User: What is the target, and where does the binder sit?

Advisor: It is Cse2/CasB, a type I-E CRISPR-associated protein from Pyramidobacter. The site spans helices and loops, mixing aromatic and polar side chains. Every structure and outcome here is computed rather than measured.

User: The target sequence is: MWIVAEKEEGKQVNEEKKKELPELVKRLPNTCQRTLLKRCAGRSLTDSVKALGAYFALKPDHVTPWQEERHFAVVSLYCLWKDDERGSQFPLEECLRCVKESESLDHHVMTLLDSRWDEHNDLFQAKLYRLVQLVKSRAQGFSPDFARLYQDLLYWDHPDRFIQKRWARVYFNENTDNQTEEEE
The starting 64-residue minibinder is: SNYYNFSPEGIIAEILSIEDPEKALEYVNWYLKNLELIGLDTPEFREILEEMKKEIEEKIKASQ

Folding the sequences together gives this model.
Amino acid sequence: MWIVAEKEEGKQVNEEKKKELPELVKRLPNTCQRTLLKRCAGRSLTDSVKALGAYFALKPDHVTPWQEERHFAVVSLYCLWKDDERGSQFPLEECLRCVKESESLDHHVMTLLDSRWDEHNDLFQAKLYRLVQLVKSRAQGFSPDFARLYQDLLYWDHPDRFIQKRWARVYFNENTDNQTEEEE
Amino acid sequence: SNYYNFSPEGIIAEILSIEDPEKALEYVNWYLKNLELIGLDTPEFREILEEMKKEIEEKIKASQ
């Protein structure tokens, strides 16, 4: 019926949903920085010594030390695209729906949604990287909204699982009959 | 597409809206553990959450 309640003023808990997202990087990566950072995709900041200089050159002031591992995880994925390759940006779960070719992707998406960041975060980052790589290889003219992905990761482990519910609603949404959900 | 950026007031309202005190306790404990991660760690807000936690724990005891 009405998305209006969540898009307008009905925001007891989520009062600031419509605010502009904080910038993900304080400047666009140069070629060297992007190359170093994309090589770290799927790995932690702690294990990425060679990329530290590139990372901290791009880190905005709003990112605190407590947030750095999650922010780094997303910045390294962001660097998989050159700036002229990004096209239009959409939530990652929407990108995944758009590039789905078989139900095998469904299993990988569900595996990520069942995961917690605090579990064993290296395993989480590898699962996320796999999905983002698939988008990179298949998407034409669009890429993930990485600023939004970063915010999703900050709240990933919230007990309401509201991030995972939203991803599922978008990724598994409707049109199953229209898509010919053929298997691979 | 909506984006979320929780405020202390919004989080307090969320917790107060939860009827099941065991669920409310789970939420308040998550926020206490994660205030630094989500960028909301101030002594004032932490004190409010600790007070809410005590009140919720008393409700759980009273219902046992």
How do they meet?

Advisor: The binder's second helix lies against target Trp66, Gln67 and the stretch from Leu154 to Asp160. Its N-terminal loop reaches target residues including Gln151, Tyr155 and Phe162.

User: Assume we change binder alanine 13 to lysine and glycine 39 to serine. Is binding predicted to drop?

Advisor: No, it's predicted to rise, and this mutant becomes the running best. Position 13, in the first helix, makes no lasting contact either way. Loop residue Gly39 only grazes target Gln67, whereas serine hydrogen-bonds to it. That may help, though neither change is tested alone.

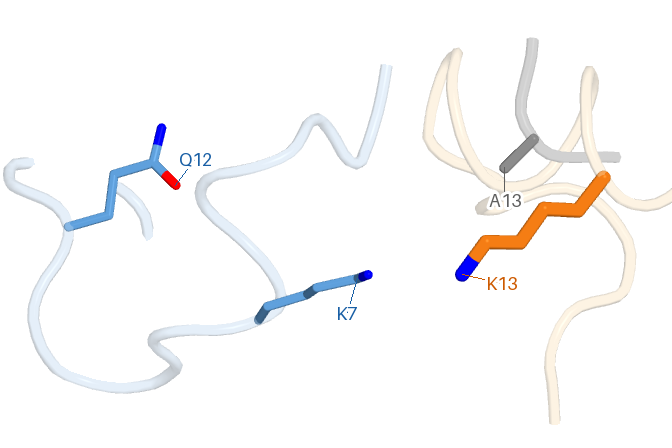
Alanine 13 to lysine near target Lys7 and Gln12, with the old side chain gray, the new one orange and target residues blue. In every panel, a dashed line is a polar contact in that particular model; the text counts only contacts that most of the models share.

User: How does lysine 23 to arginine, with glutamate 36 to asparagine, fare against the running best?

Advisor: It's predicted to fare better, so both changes carry forward. Both sit in the second helix. Lys23 has no stable partner, but arginine hydrogen-bonds to the backbone of target Pro159, plausibly through its longer reach. Asn36 rests against target Trp66, as glutamate does. Their contributions can't be separated.

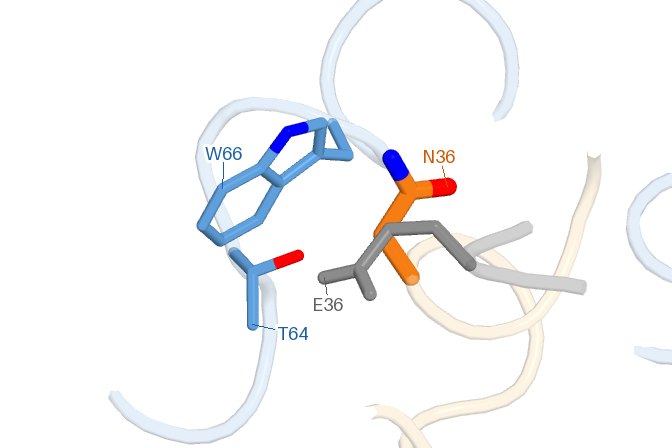
Glutamate 36 to asparagine beside target Thr64 and Trp66.

User: How would isoleucine 18 to methionine change the interaction?

Advisor: It likely wouldn't, by the predictions, so Ile18 stays. Neither side chain at this loop position engages the target.

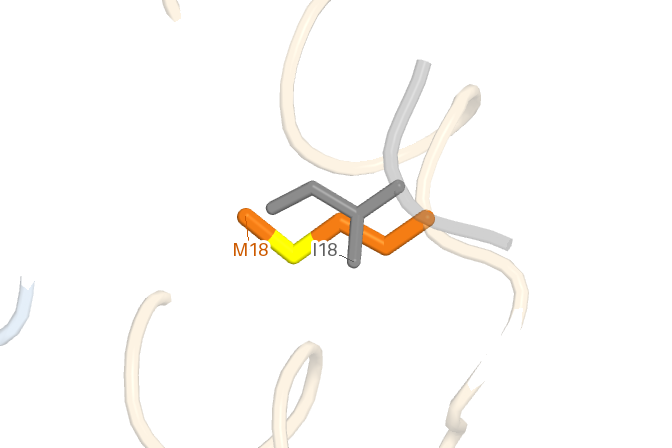
Isoleucine 18 to methionine, with no target residue close enough to draw.

User: Is tyrosine 3 to aspartate, with isoleucine 38 to histidine, harmful or helpful?

Advisor: Very harmful, the predictions suggest. In the N-terminal loop, Tyr3 leans on target Leu21 and Arg148; aspartate instead forms a salt bridge with target Arg166. In the second helix, His38 loses isoleucine's contact with target Tyr155. The binder also repositions, and its Tyr4 leaves target Phe162 and Arg166. The new charge pair apparently can't repay the lost packing.

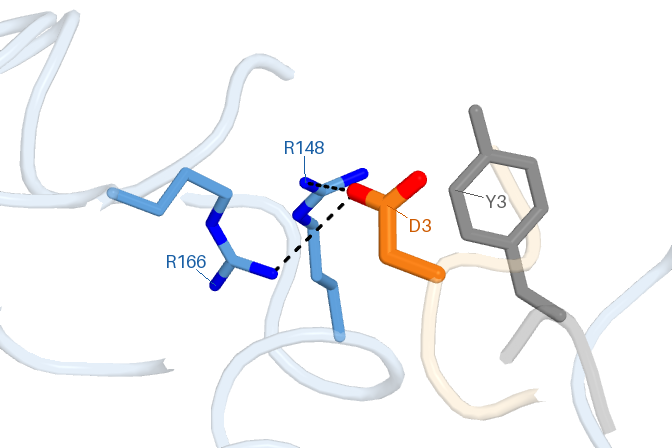
Tyrosine 3 to aspartate near target Arg148 and Arg166, with the old binder overlaid on the new pose.

User: Tell me whether lysine 13 to arginine gains or loses affinity.

Advisor: Neither; predicted affinity is about unchanged, and Lys13 remains. The positive charge is conserved, and neither residue holds on to the target.

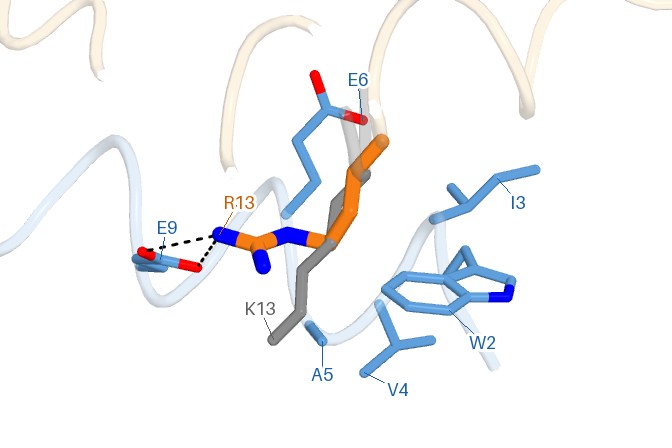
Lysine 13 to arginine near target Trp2 through Glu6, and Glu9.

User: Assume we introduce arginine 23 to phenylalanine and leucine 37 to threonine. Is binding predicted to drop?

Advisor: Yes, it's predicted to drop. Phenylalanine's ring can't donate arginine's hydrogen bond to target Pro159. In the second helix, Thr37 keeps leucine's backbone hydrogen bond to target Gln67 and its contact with Arg70, but trades packing against Gln67 for Leu154. The missing bond or the smaller side chain could be responsible.

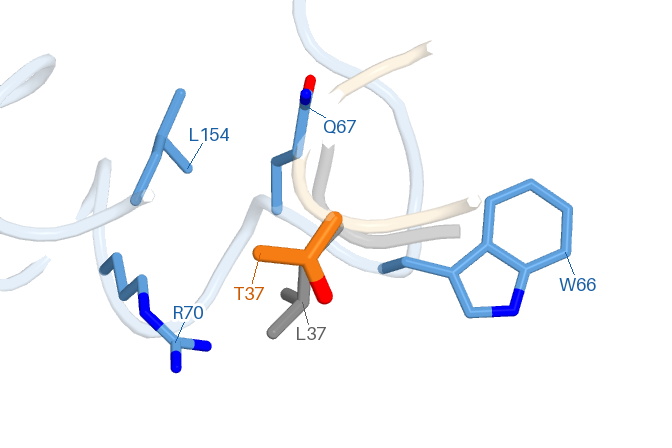
Leucine 37 to threonine among target Trp66, Gln67, Arg70 and Leu154.

User: How does tyrosine 4 to arginine fare?

Advisor: About equally in the predictions, so Tyr4 stays. This loop tyrosine nestles among target Gln151, Tyr155, Phe162 and Ile163 and hydrogen-bonds to Asp152 and Arg166. Arginine keeps none of that. Binder Trp30 gains contact with target Tyr155 and may compensate, but the contacts don't fully explain the tolerance.

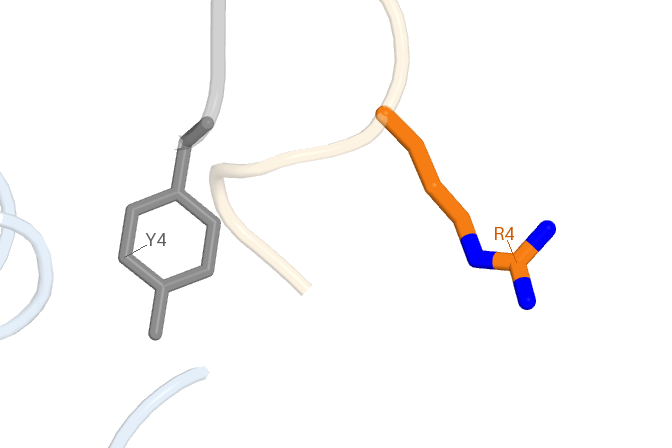
Tyrosine 4 to arginine, with the old binder overlaid on the new pose and no target residue close enough to draw.

User: How would serine 17 to glycine change the interaction?

Advisor: The prediction is little change, so Ser17 is kept. Glycine can loosen a helix, but this first-helix position has no steady partner on the target with either residue.

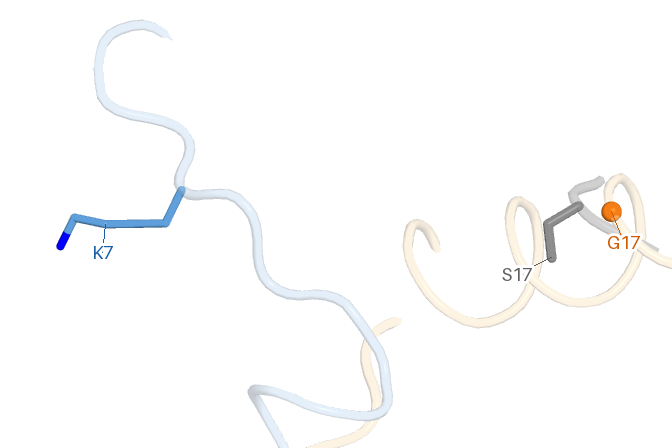
Serine 17 to glycine near target Lys7.

User: Is glutamate 9 to histidine, with leucine 37 to phenylalanine, harmful or helpful?

Advisor: It's predicted to be very harmful. Position 9, in the first helix, stays clear of the target. Phe37 retains the backbone bond to target Gln67, but lies against Trp66 instead of Gln67 and Arg70. The rigid ring may fit poorly, although His9 could contribute indirectly.

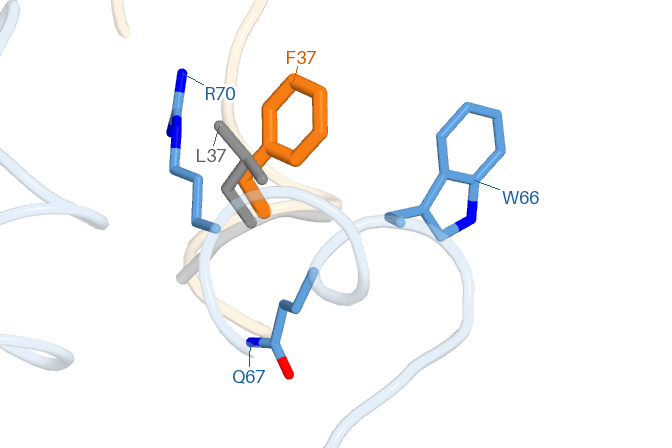
Leucine 37 to phenylalanine beside target Trp66, Gln67 and Arg70.

User: Tell me whether tyrosine 3 to arginine, with glutamate 14 to arginine, gains or loses affinity.

Advisor: It loses a great deal of predicted affinity. In the running best, Tyr3 meets target Leu21 and Arg148, while first-helix Glu14 just brushes target His158. The mutant has no reliably predicted placement, so its contacts can't be interpreted. Repulsion from target Arg148 is only a guess.

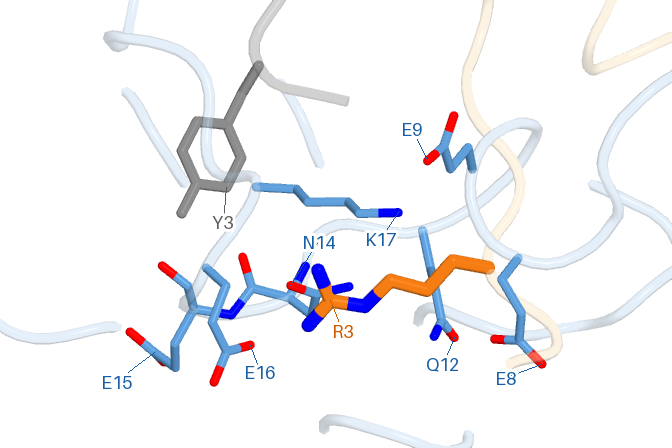
Tyrosine 3 to arginine, overlaid on the earlier design's pose, near target Glu8, Glu9, Gln12 and Asn14 through Lys17.

User: Assume we introduce leucine 16 to valine and asparagine 36 to phenylalanine. Is binding predicted to drop?

Advisor: Yes, a drop is predicted. First-helix position 16 has no lasting target contact either way, and Phe36 touches target Trp66 just as asparagine does. The contacts don't explain the loss, though valine generally suits helices less well than leucine.

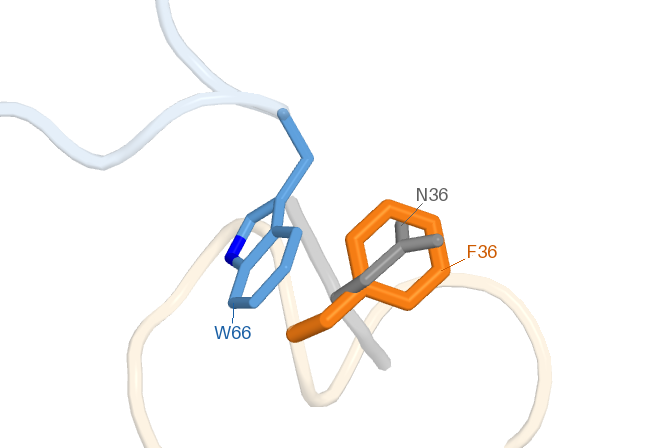
Asparagine 36 to phenylalanine beside target Trp66.

User: How does tyrosine 4 to serine, with isoleucine 38 to leucine, fare against the running best?

Advisor: It's predicted to fare about equally and isn't adopted. Serine gives up all of Tyr4's contacts, again suggesting they are dispensable here. Leu38 stays hydrophobic, preserving contact with target Tyr155 and adding Leu154, which might offset some loss.

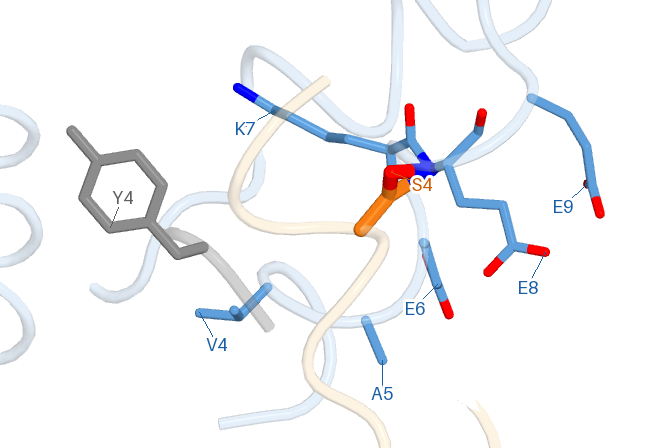
Tyrosine 4 to serine near target Val4 through Glu9, with the old binder overlaid on the new pose.

User: How would serine 17 to glycine, with glutamate 57 to leucine, change the interaction?

Advisor: No appreciable change is predicted, and the running best stands. Neither position 17 nor position 57, in the third helix, engages the target before or after.

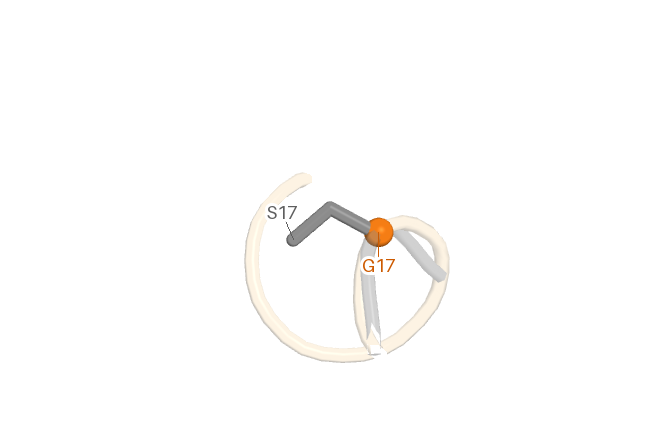
Serine 17 to glycine, with the old binder overlaid on the new pose and no target residue close enough to draw.

User: Is tyrosine 3 to proline harmful or helpful?

Advisor: Helpful, according to the predictions, and this mutant becomes the running best. Pro3 leaves target Leu21 and Arg148 to sit against Tyr155. As the binder resettles, its Trp30 and Leu37 also reach that tyrosine, and its Phe6 meets target His158. Binder Tyr4 lets go of target Gln151, Asp152 and Ile163. Proline stacks well on aromatic rings and may stiffen the loop, gathering the interface around target Tyr155.

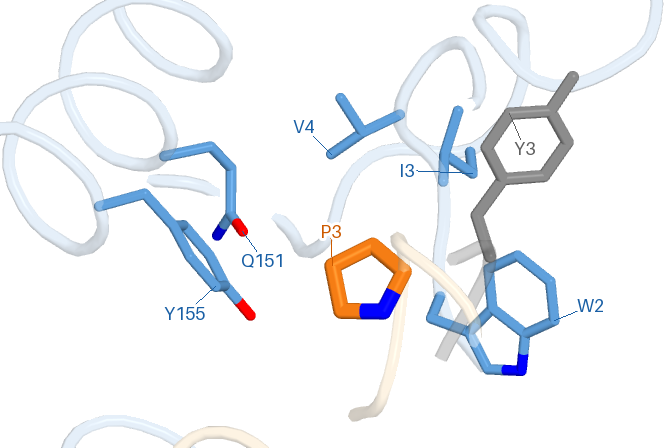
Tyrosine 3 to proline near target Trp2 through Val4, Gln151 and Tyr155, with the old binder overlaid on the new pose.

User: Tell me whether asparagine 2 to leucine, with tyrosine 4 to phenylalanine, gains or loses affinity.

Advisor: It loses predicted affinity. Loop position 2 has no steady contact either way. Phe4, lacking the hydroxyl, moves from target Tyr155 and Phe162 to Gln151. Binder Leu37 loses target Tyr155, and binder Lys33 loses its salt bridge with target Asp118. Since position 4 tolerates larger changes before Pro3 is present, this rearrangement may matter more than the hydroxyl itself, and Leu2 may share responsibility.

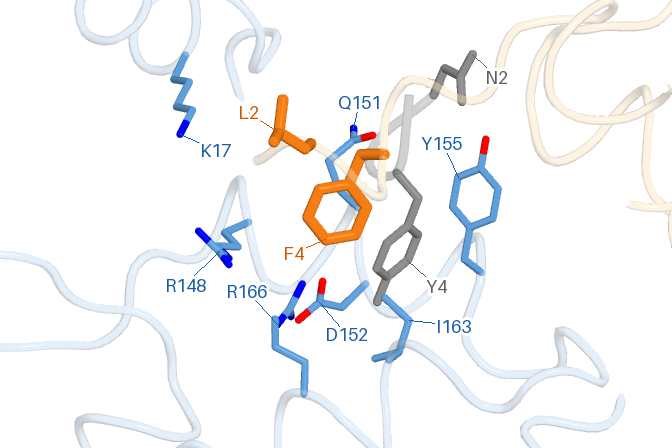
Tyrosine 4 to phenylalanine and asparagine 2 to leucine near target Gln151, Asp152, Tyr155 and Arg166, with the old binder overlaid on the new pose.

User: Which design is best overall?

Advisor: The one carrying Pro3, Lys13, Arg23, Asn36 and Ser39. It is predicted to bind far better than the start, with a confidently modelled interface.
Its sequence is: SNPYNFSPEGIIKEILSIEDPERALEYVNWYLKNLNLISLDTPEFREILEEMKKEIEEKIKASQ

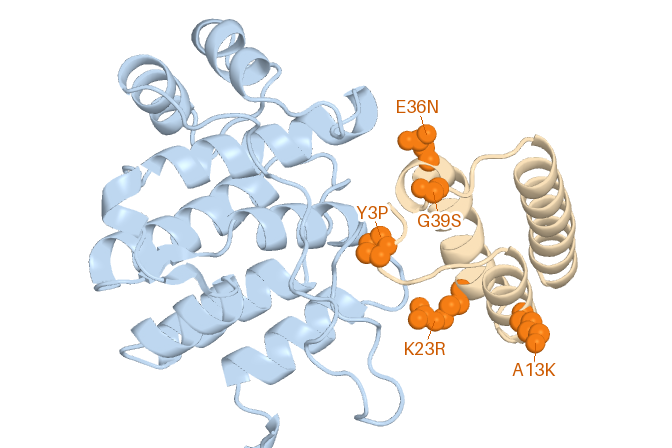
The final complex, with the target pale blue, the binder pale orange and side chains that differ from the start as orange spheres.

User: What does this target want from a binder?

Advisor: The predictions favor nonpolar and aromatic side chains around target Tyr155, supplied by binder Pro3, Tyr4, Phe6, Trp30, Leu37 and Ile38. Position 38 seems to accept leucine too, and position 4 is permissive, at least without Pro3.

Along the target's Asp157 to Asp160 loop, they favor rings and hydrogen-bond donors. Binder Trp30 and Glu26 lie against this loop, while Tyr27 bonds to target Asp160, Tyr31 to His158, and Arg23 to the Pro159 backbone. Binder Lys33 pairs with target Asp118. Of these, only position 23 is varied, so the others are supported by contacts alone.

The predictions argue against charge at binder position 3, histidine at 38, threonine or phenylalanine at 37, and phenylalanine at 4, 23 or 36, although each appears only alongside another change. The changes tried at 17, 18 and 57, away from the interface, offer no predicted gain.